# Reading a Nanobody Interface, Side Chain by Side Chain

An arginine stands on a helix at one end of our site, offering a positive charge, hydrogen bonds and a long stalk to pack against. It belongs to the target, a YCII-related domain-containing protein from an Actinomycetes bacterium. The binder is a 125-residue nanobody.

Target sequence: MRDAKTVALVLRGHAWRDELTMREQAEIGGHLGLMVRLSREGVIEAAGPFSLPDERLEGDALGFILFADADLETATQALEDDPARAAGTVAYKVLPWYR

Starting nanobody: QVQLVESGGGVVQTGDSLMLSCTVSGHTPFTYLKGWFRQTPRKQREFVAAILVYGDPTIYGNSVKGRFTVSRDNAKNMVYLRMNSLKPEDTAVYFCAVIRLGLGPIESESAVAYWGQGTQVTVSS

This is the structural model for those sequences.
């Protein structure tokens, strides 16, 4: 039997500005603050952007989050506090991931 | 190549203040934190403080909260640790660190991507 982990893809939201780098987007600092909090609380196991070292976007997704123990509903609730989601800068797709 | 160079260590008296500096050269992802760990002989490195290079929070270990302040100057690629109300228990080698976000707790030494060489701080009673 495969175990599923919960992941979230971090996607461009409706307010994402294509002319700006990732760090220049509205509320990206708040997004990073949430990632720090969730990491310290043990809610996330791994996370990271798909960006190149010069902070340019590569591909359609911005990054991903691997949750330590959360199910889909709990993971979705943890991400509801993201200021960047509230501002429309990012969107989330929360998915099961079978290893 | 990422290099971290600490300065500002020394011998001070209980109650004194001291400021450590670290130059962080080379490229690091903007999502990583910069900060400080410390180590006494025969102990694991203890998390002291960290700051996001871009974004809000500063994070402090419980033993230094309220006494130490971490800050940065991005134009100079510097991170600082101001240590106030120093105690003999603060005596340690202080290491500058670049800390990965997203690979376990940032307070763990296993999260550190790059270490400095360390600078000694000694607090006399």

That arginine is the target's Arg23. Numbering runs sequentially along each chain, with no antibody scheme. Every structure and binding effect here is computed rather than measured, so any could be mistaken.

Each mutant is built on the working design, the best so far, and compared with it. Replacements carry forward only where stated.

## The binding loops and the Val36 helix

Problem: Binder Ile59 touches target Val36 and Arg40, and binder Leu101 touches target Met35 and Val36. Binder Pro105 grazes target Ser39, while binder Asp56 has no stable partner. Is D56N/I59Y/L101W/P105E a stronger or weaker binder?

Solution: Much weaker, by prediction, with no reliable pose. The larger rings may crowd the helix, but no single replacement can be blamed.

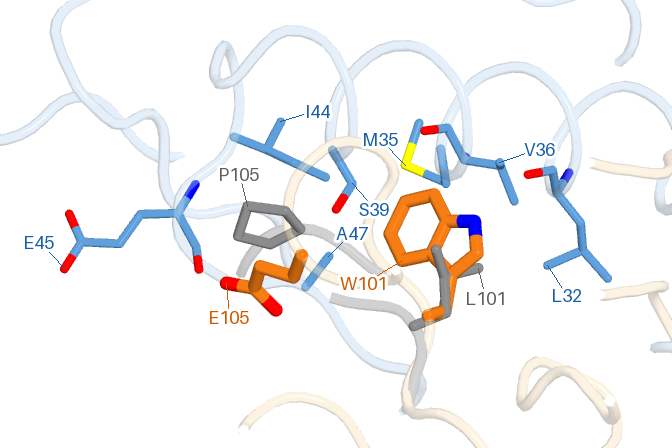
L101W and P105E, overlaid on the earlier pose near target Met35, Val36 and Ser39, with old side chains gray, new ones orange and target residues blue. These views use one predicted model apiece and draw its polar contacts as dashes; the text goes by what most predictions agree on, which may be fewer bonds.

Problem: Binder Leu33 and Leu52 meet target Val36, the latter also reaching target Leu32. Binder Gly55 skims target Gly29, and the binder's Gly104 backbone hydrogen-bonds to target Ser39. Is L33I/L52R/G55R/G104H worth making?

Solution: Probably not; binding is predicted to fall sharply. No dependable pose emerges. One possible cost is placing a charge against nonpolar side chains.

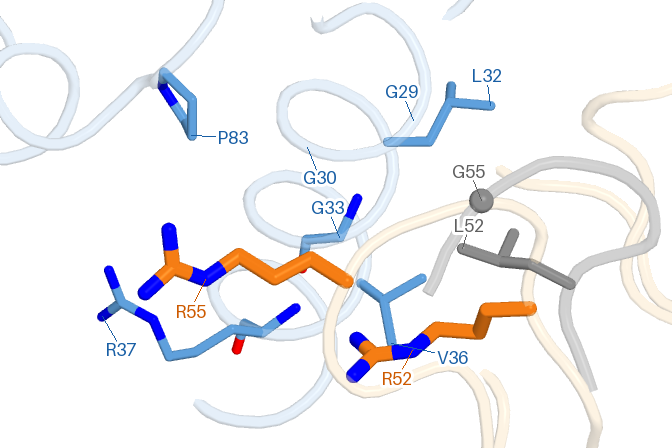
L52R and G55R on the earlier pose, near target Gly29, Leu32 and Val36.

Problem: Binder Phe30 nestles among target Met22, Arg23, Leu32 and Glu55. What should we expect from F30Y?

Solution: It is expected to diminish binding. The pose becomes uncertain, perhaps because this loop, as it stands, cannot accommodate the added hydroxyl.

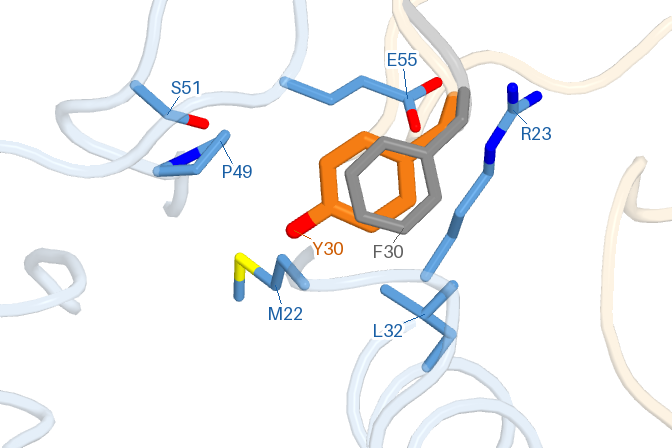
F30Y beside target Met22, Arg23, Leu32 and Glu55.

Problem: Besides Phe30, the binder rests Leu33 on target Val36 and Tyr54 on target Arg23, leaving its Asp56 free. Could F30K/L33I/Y54V/D56R weaken the interaction?

Solution: Yes, a large loss is predicted, and the binder has no settled placement. Removing both aromatic rings plausibly strips away useful packing.

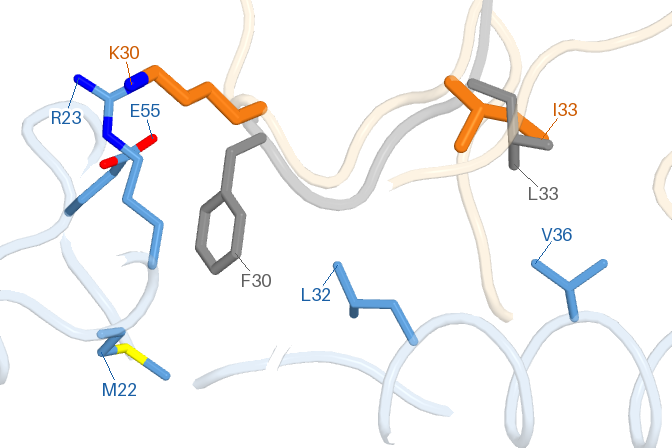
F30K and L33I on the earlier pose, near target Arg23, Leu32 and Val36.

Problem: Binder Leu33 leans on target Val36. Does L33I alone compromise binding?

Solution: Yes, severely in the prediction, leaving no trustworthy pose. Isoleucine branches closer to the backbone than leucine, so shape may matter here. This replacement could also have hurt the earlier combinations containing it.

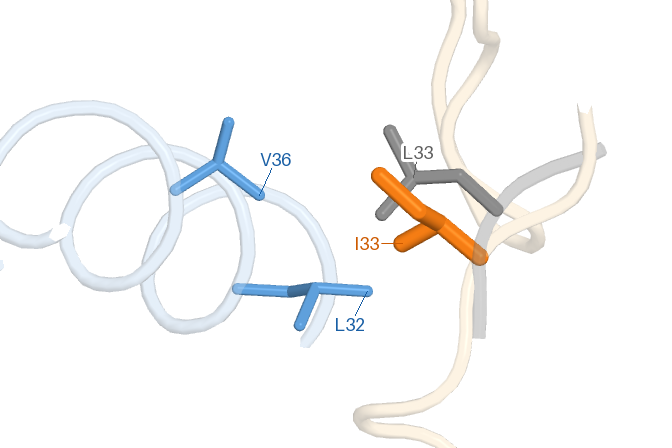
L33I beside target Leu32 and Val36.

Problem: Binder Leu101 lies against target Met35 and Val36. Is L101F stronger or weaker?

Solution: Stronger, by prediction, and L101F joins the working design. The ring keeps both partners and adds target Ser39, probably covering the helix more fully. The gain comes although binder Gly104 loses its hydrogen bond and binder Ile106 and Glu107 stop packing against target Arg40.

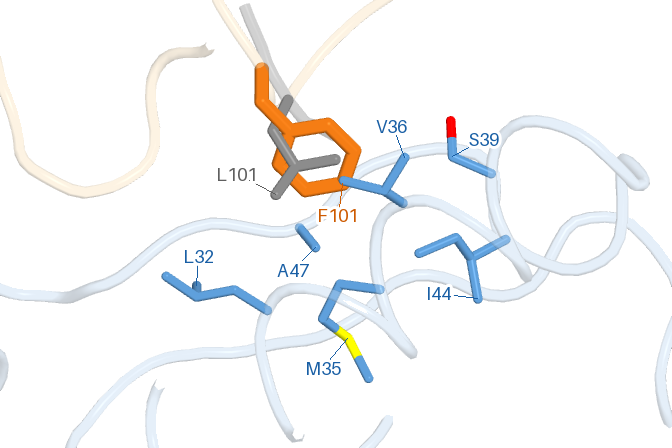
L101F against target Met35, Val36 and Ser39.

## The Met22 patch and the strand edge

Problem: Binder Phe30 still contacts target Met22, Arg23, Leu32 and Glu55. Is F30Y worthwhile on this new background?

Solution: Probably not; predicted binding drops steeply, again without a convincing pose. The change in CDR3 apparently does nothing to accommodate tyrosine in CDR1.

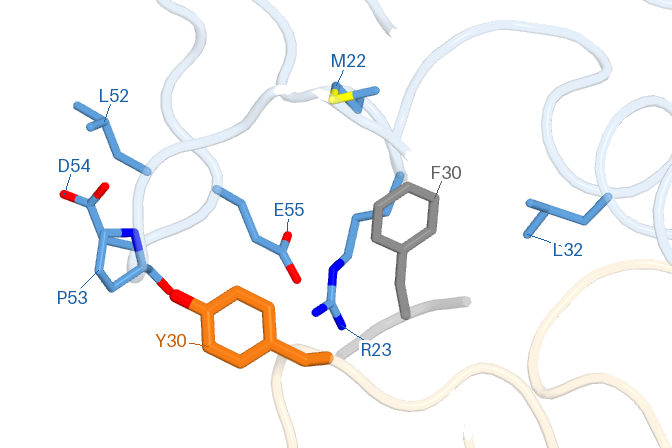
F30Y on the earlier pose, near target Met22, Arg23 and Glu55.

Problem: Binder Thr28 brushes target Arg23, binder Glu107 forms a salt bridge with target Arg40, and the binder's Phe30 and Phe101 occupy their patches. What is the expected effect of T28D/F30M/F101T/E107D?

Solution: Binding is expected to diminish greatly. No clear pose remains. Losing both rings is a reasonable suspect, though the effects cannot be separated.

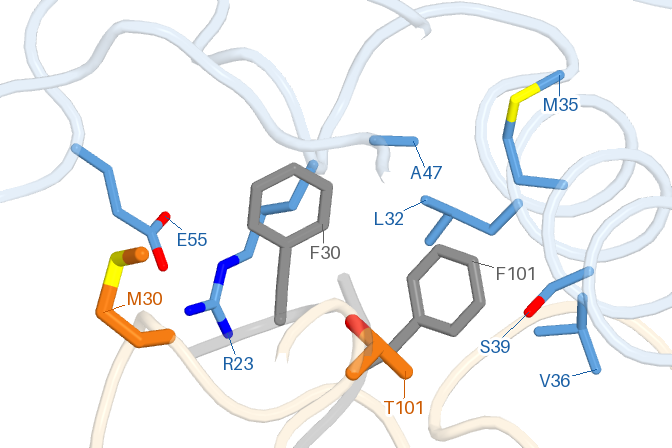
F30M and F101T on the earlier pose, near target Arg23, Leu32, Met35 and Val36.

Problem: Binder Phe30 touches both the target's acidic Glu55 and its basic Arg23. Could F30R weaken the interaction?

Solution: Yes, the computed loss is large, and the pose is unresolved. Any attraction to the glutamate may be outweighed by lost ring packing and repulsion between the arginines.

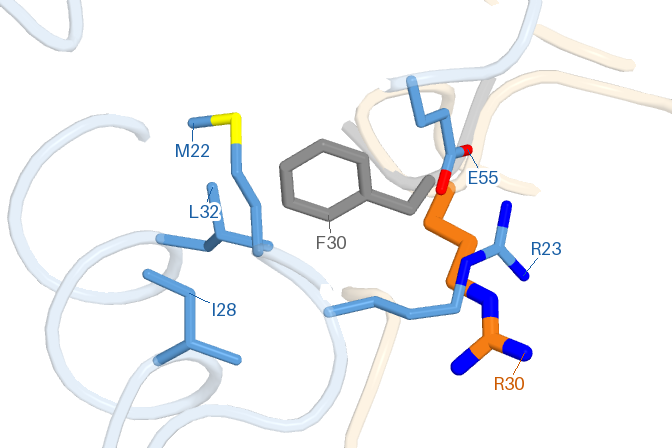
F30R on the earlier pose, near target Arg23, Leu32 and Glu55.

Problem: Binder Leu103 only grazes target Glu45 and Ala46. Does L103Y compromise binding?

Solution: Yes, modelled binding falls. The tyrosine finds no lasting partner. Binder Phe101 gains contact with target Ala47, but binder Gly102 loses its backbone hydrogen bond to that residue, suggesting that the loop's register along the strand matters.

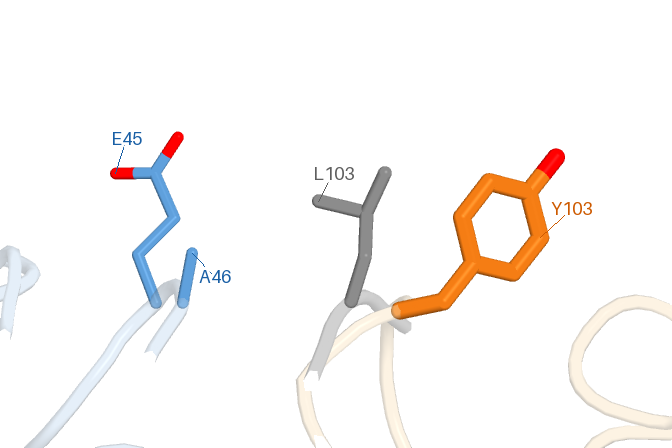
L103Y beside target Glu45 and Ala46.

## CDR2 and its neighbors along the helix

Problem: Binder Gly55 sits just within reach of target Gly29. Is G55R stronger or weaker?

Solution: Neither; it is predicted to be about on par, and is not kept. The arginine rests on target Gly29 and forms a salt bridge with target Glu27, while the binder's Thr28 backbone hydrogen-bonds to target Arg23. The cost of ordering and desolvating a long side chain may cancel these gains.

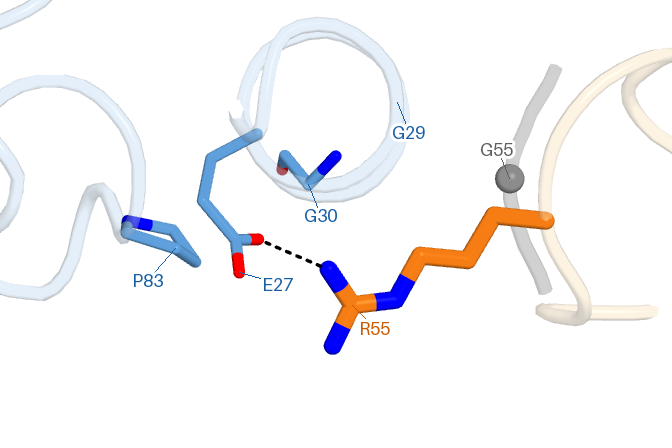
G55R near target Glu27 and Gly29.

Problem: Binder Thr28 and Phe30 adjoin target Arg23, binder Pro57 covers target Gly33, and binder Gly102 pairs backbones with target Ala47. Is T28K/F30Q/P57V/G102Y worth making?

Solution: Probably not; a major loss is predicted, with no credible pose. Giving up the ring at position 30 or the flexible glycine could each contribute.

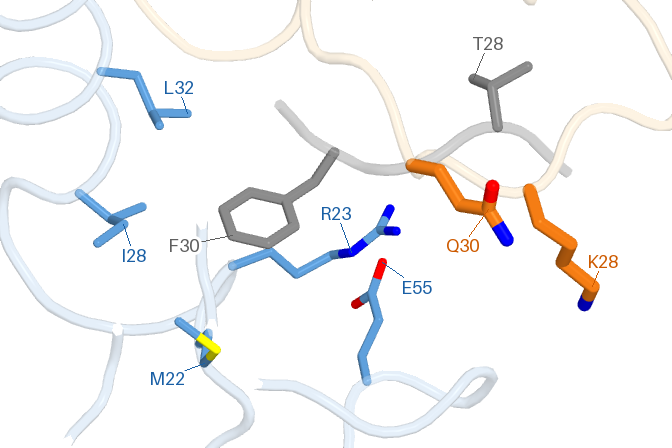
F30Q and T28K on the earlier pose, near target Met22, Arg23 and Glu55.

Problem: Binder Pro57 rests on target Gly33. What should P57E do?

Solution: It is expected to enhance binding, and it enters the working design. The glutamate lies along target Val36 and Arg37, forming a salt bridge with the latter. Complementary charge, supported by packing, is the likely benefit.

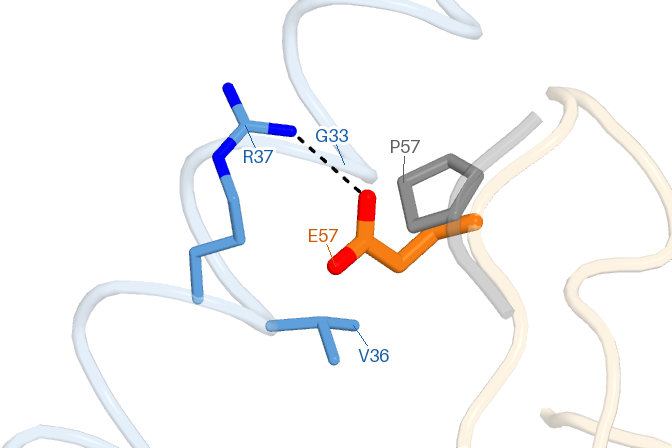
P57E beside target Gly33, Val36 and Arg37.

## CDR1 and the surface between Arg23 and Glu55

Problem: With Glu57 in the binder, its Phe30 still meets target Met22, Arg23, Leu32 and Glu55. Could F30Y weaken this version?

Solution: Yes, by a wide predicted margin. The tyrosine leaves those partners for the target's Leu52. Binder Thr31 loses target Pro49, and binder Tyr54 trades its hydrogen bond to target Arg23 for packing on target Ile28 and Leu32. The hydroxyl appears to force a rearrangement.

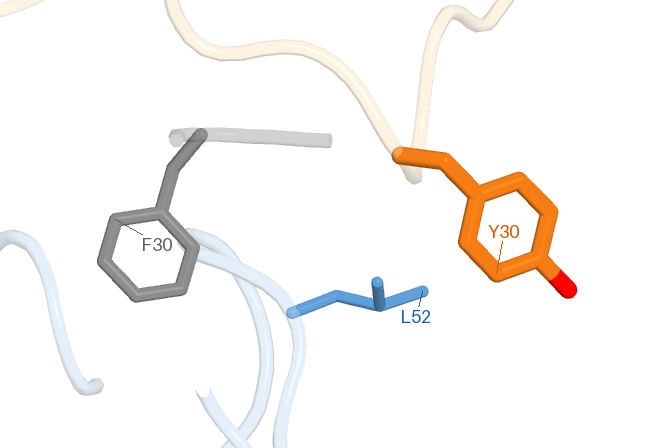
F30Y near target Leu52, with the old binder overlaid on the new pose.

Problem: The binder's Thr28 backbone now hydrogen-bonds to target Arg23. Does T28V compromise binding?

Solution: No, predicted binding stays about the same, and the replacement is not kept. Valine makes no persistent contact, binder Phe30 loses target Glu55, and binder Tyr54 shifts its hydrogen bond to the backbone of target Arg23. The threonine side chain seems dispensable.

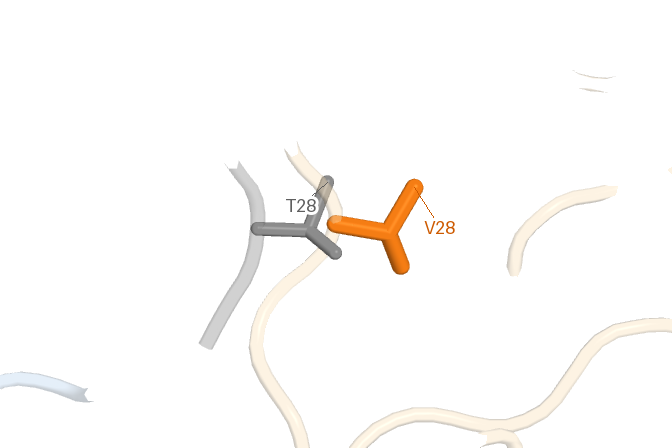
T28V, with no target residue close enough to draw.

Problem: The binder's Thr28 and Tyr54 hydrogen-bond to target Arg23, its Pro29 brushes that arginine, and its Phe30 fills the usual patch. Is T28V/P29F/F30Y/Y54L stronger or weaker?

Solution: Stronger, by prediction, and all four replacements carry forward. Binder Tyr30 keeps the old ring's partners, adds target Ile28 and Pro49, and makes a backbone hydrogen bond to target Glu55. Binder Phe29 covers target Pro49 and Glu55, while binder Leu54 meets target Arg23, Ile28 and Leu32.

Since F30Y alone is unfavorable and T28V alone neutral, context seems decisive. The smaller leucine may make room for tyrosine, or the new phenylalanine may reshape the loop, but neither is tested separately.

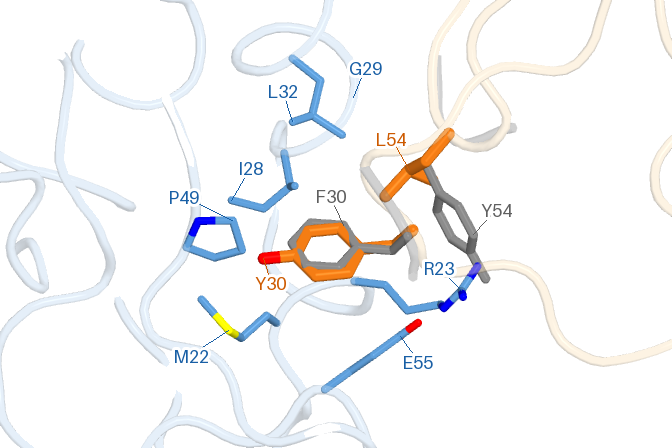
F30Y and Y54L among target Arg23, Ile28, Leu32, Pro49 and Glu55.

Problem: Binder Tyr30, Thr31 and Leu54 converge on target Leu32, while binder Phe101 covers target Met35, Val36 and Ser39. Is Y30K/T31N/L54F/F101L worth trying?

Solution: Probably not; computed binding falls a long way, and no firm pose is found. Polar side chains likely suit that target leucine poorly, and the mutant also reverses the favorable L101F.

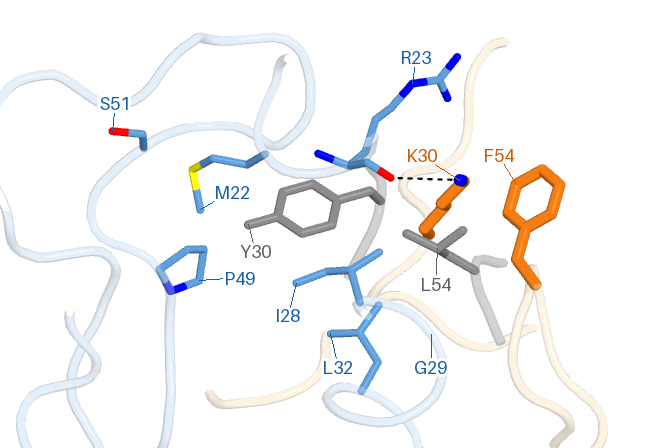
Y30K and L54F near target Arg23, Ile28 and Leu32.

Problem: Binder Tyr30 spans the patch from target Met22 to Glu55, and binder Leu52, Ile59 and Phe101 surround target Val36. What is expected of Y30F/L52W/I59T/F101I?

Solution: Greatly diminished binding is expected. Without a dependable pose, contacts cannot explain it, though disturbed packing around the valine is plausible.

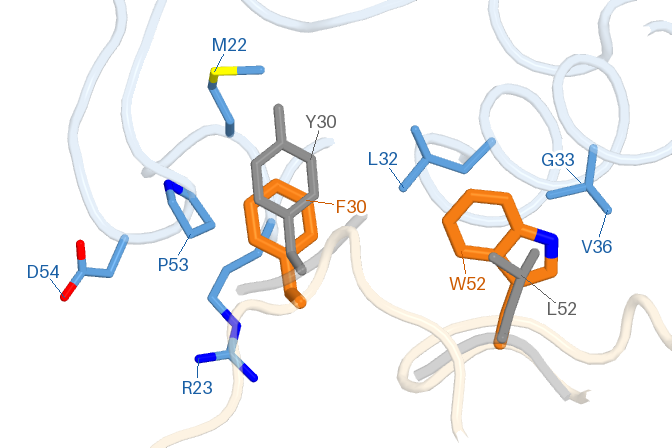
Y30F and L52W near target Arg23, Leu32 and Val36.

Problem: Binder Tyr30 touches target Met22, Arg23, Ile28, Leu32, Pro49 and Glu55. Could Y30R weaken the interaction?

Solution: Yes, drastically in the prediction, with the placement left uncertain. As with F30R, a flexible, positive side chain seems a poor substitute for a ring here.

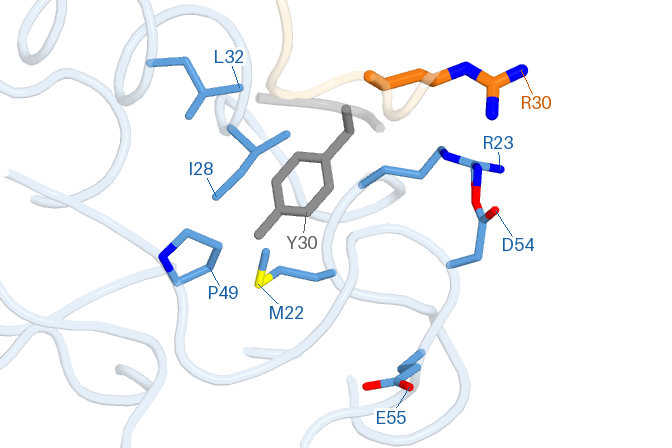
Y30R near target Met22, Arg23, Leu32 and Glu55.

## The whole interface

The best design carries T28V/P29F/F30Y/Y54L/P57E/L101F. It is predicted to bind far better than the starting nanobody, and its interface is modelled with confidence.

Final sequence: QVQLVESGGGVVQTGDSLMLSCTVSGHVFYTYLKGWFRQTPRKQREFVAAILVLGDETIYGNSVKGRFTVSRDNAKNMVYLRMNSLKPEDTAVYFCAVIRFGLGPIESESAVAYWGQGTQVTVSS

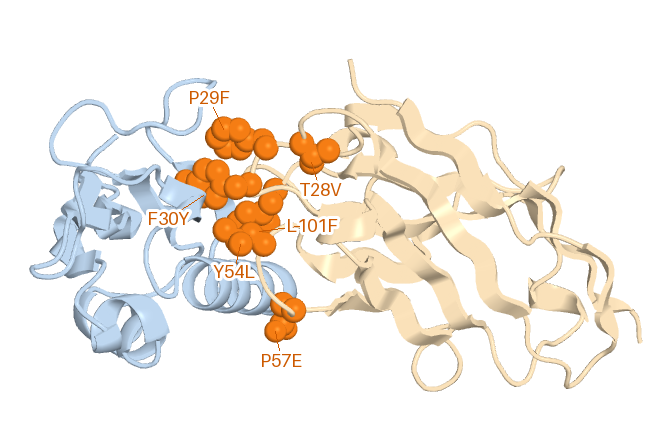
The final complex, with the target pale blue, the binder pale orange and the side chains that differ from the start as orange spheres.

The predictions favor an aromatic ring at binder position 30, against the target's Met22, Arg23 and Leu32. Phenylalanine suits the original loop, whereas tyrosine is favored only in the combination with binder Val28, Phe29 and Leu54.

Along the helix, they favor phenylalanine at binder position 101, with the binder's nonpolar Leu52 and Ile59 also surrounding target Val36. Acidic side chains complement the nearby arginines: binder Glu57 pairs with target Arg37, and the retained binder Glu107 with target Arg40. At the strand edge, binder Gly102 supplies a backbone hydrogen bond to target Ala47 that appears worth preserving.

On the binder, the predictions argue against positive charge at position 30, isoleucine at 33 and tyrosine at 103. They also caution against judging a replacement by its new contacts alone: an added salt bridge can leave predicted binding unchanged, and a side chain disfavored by itself can fit once its neighbors change.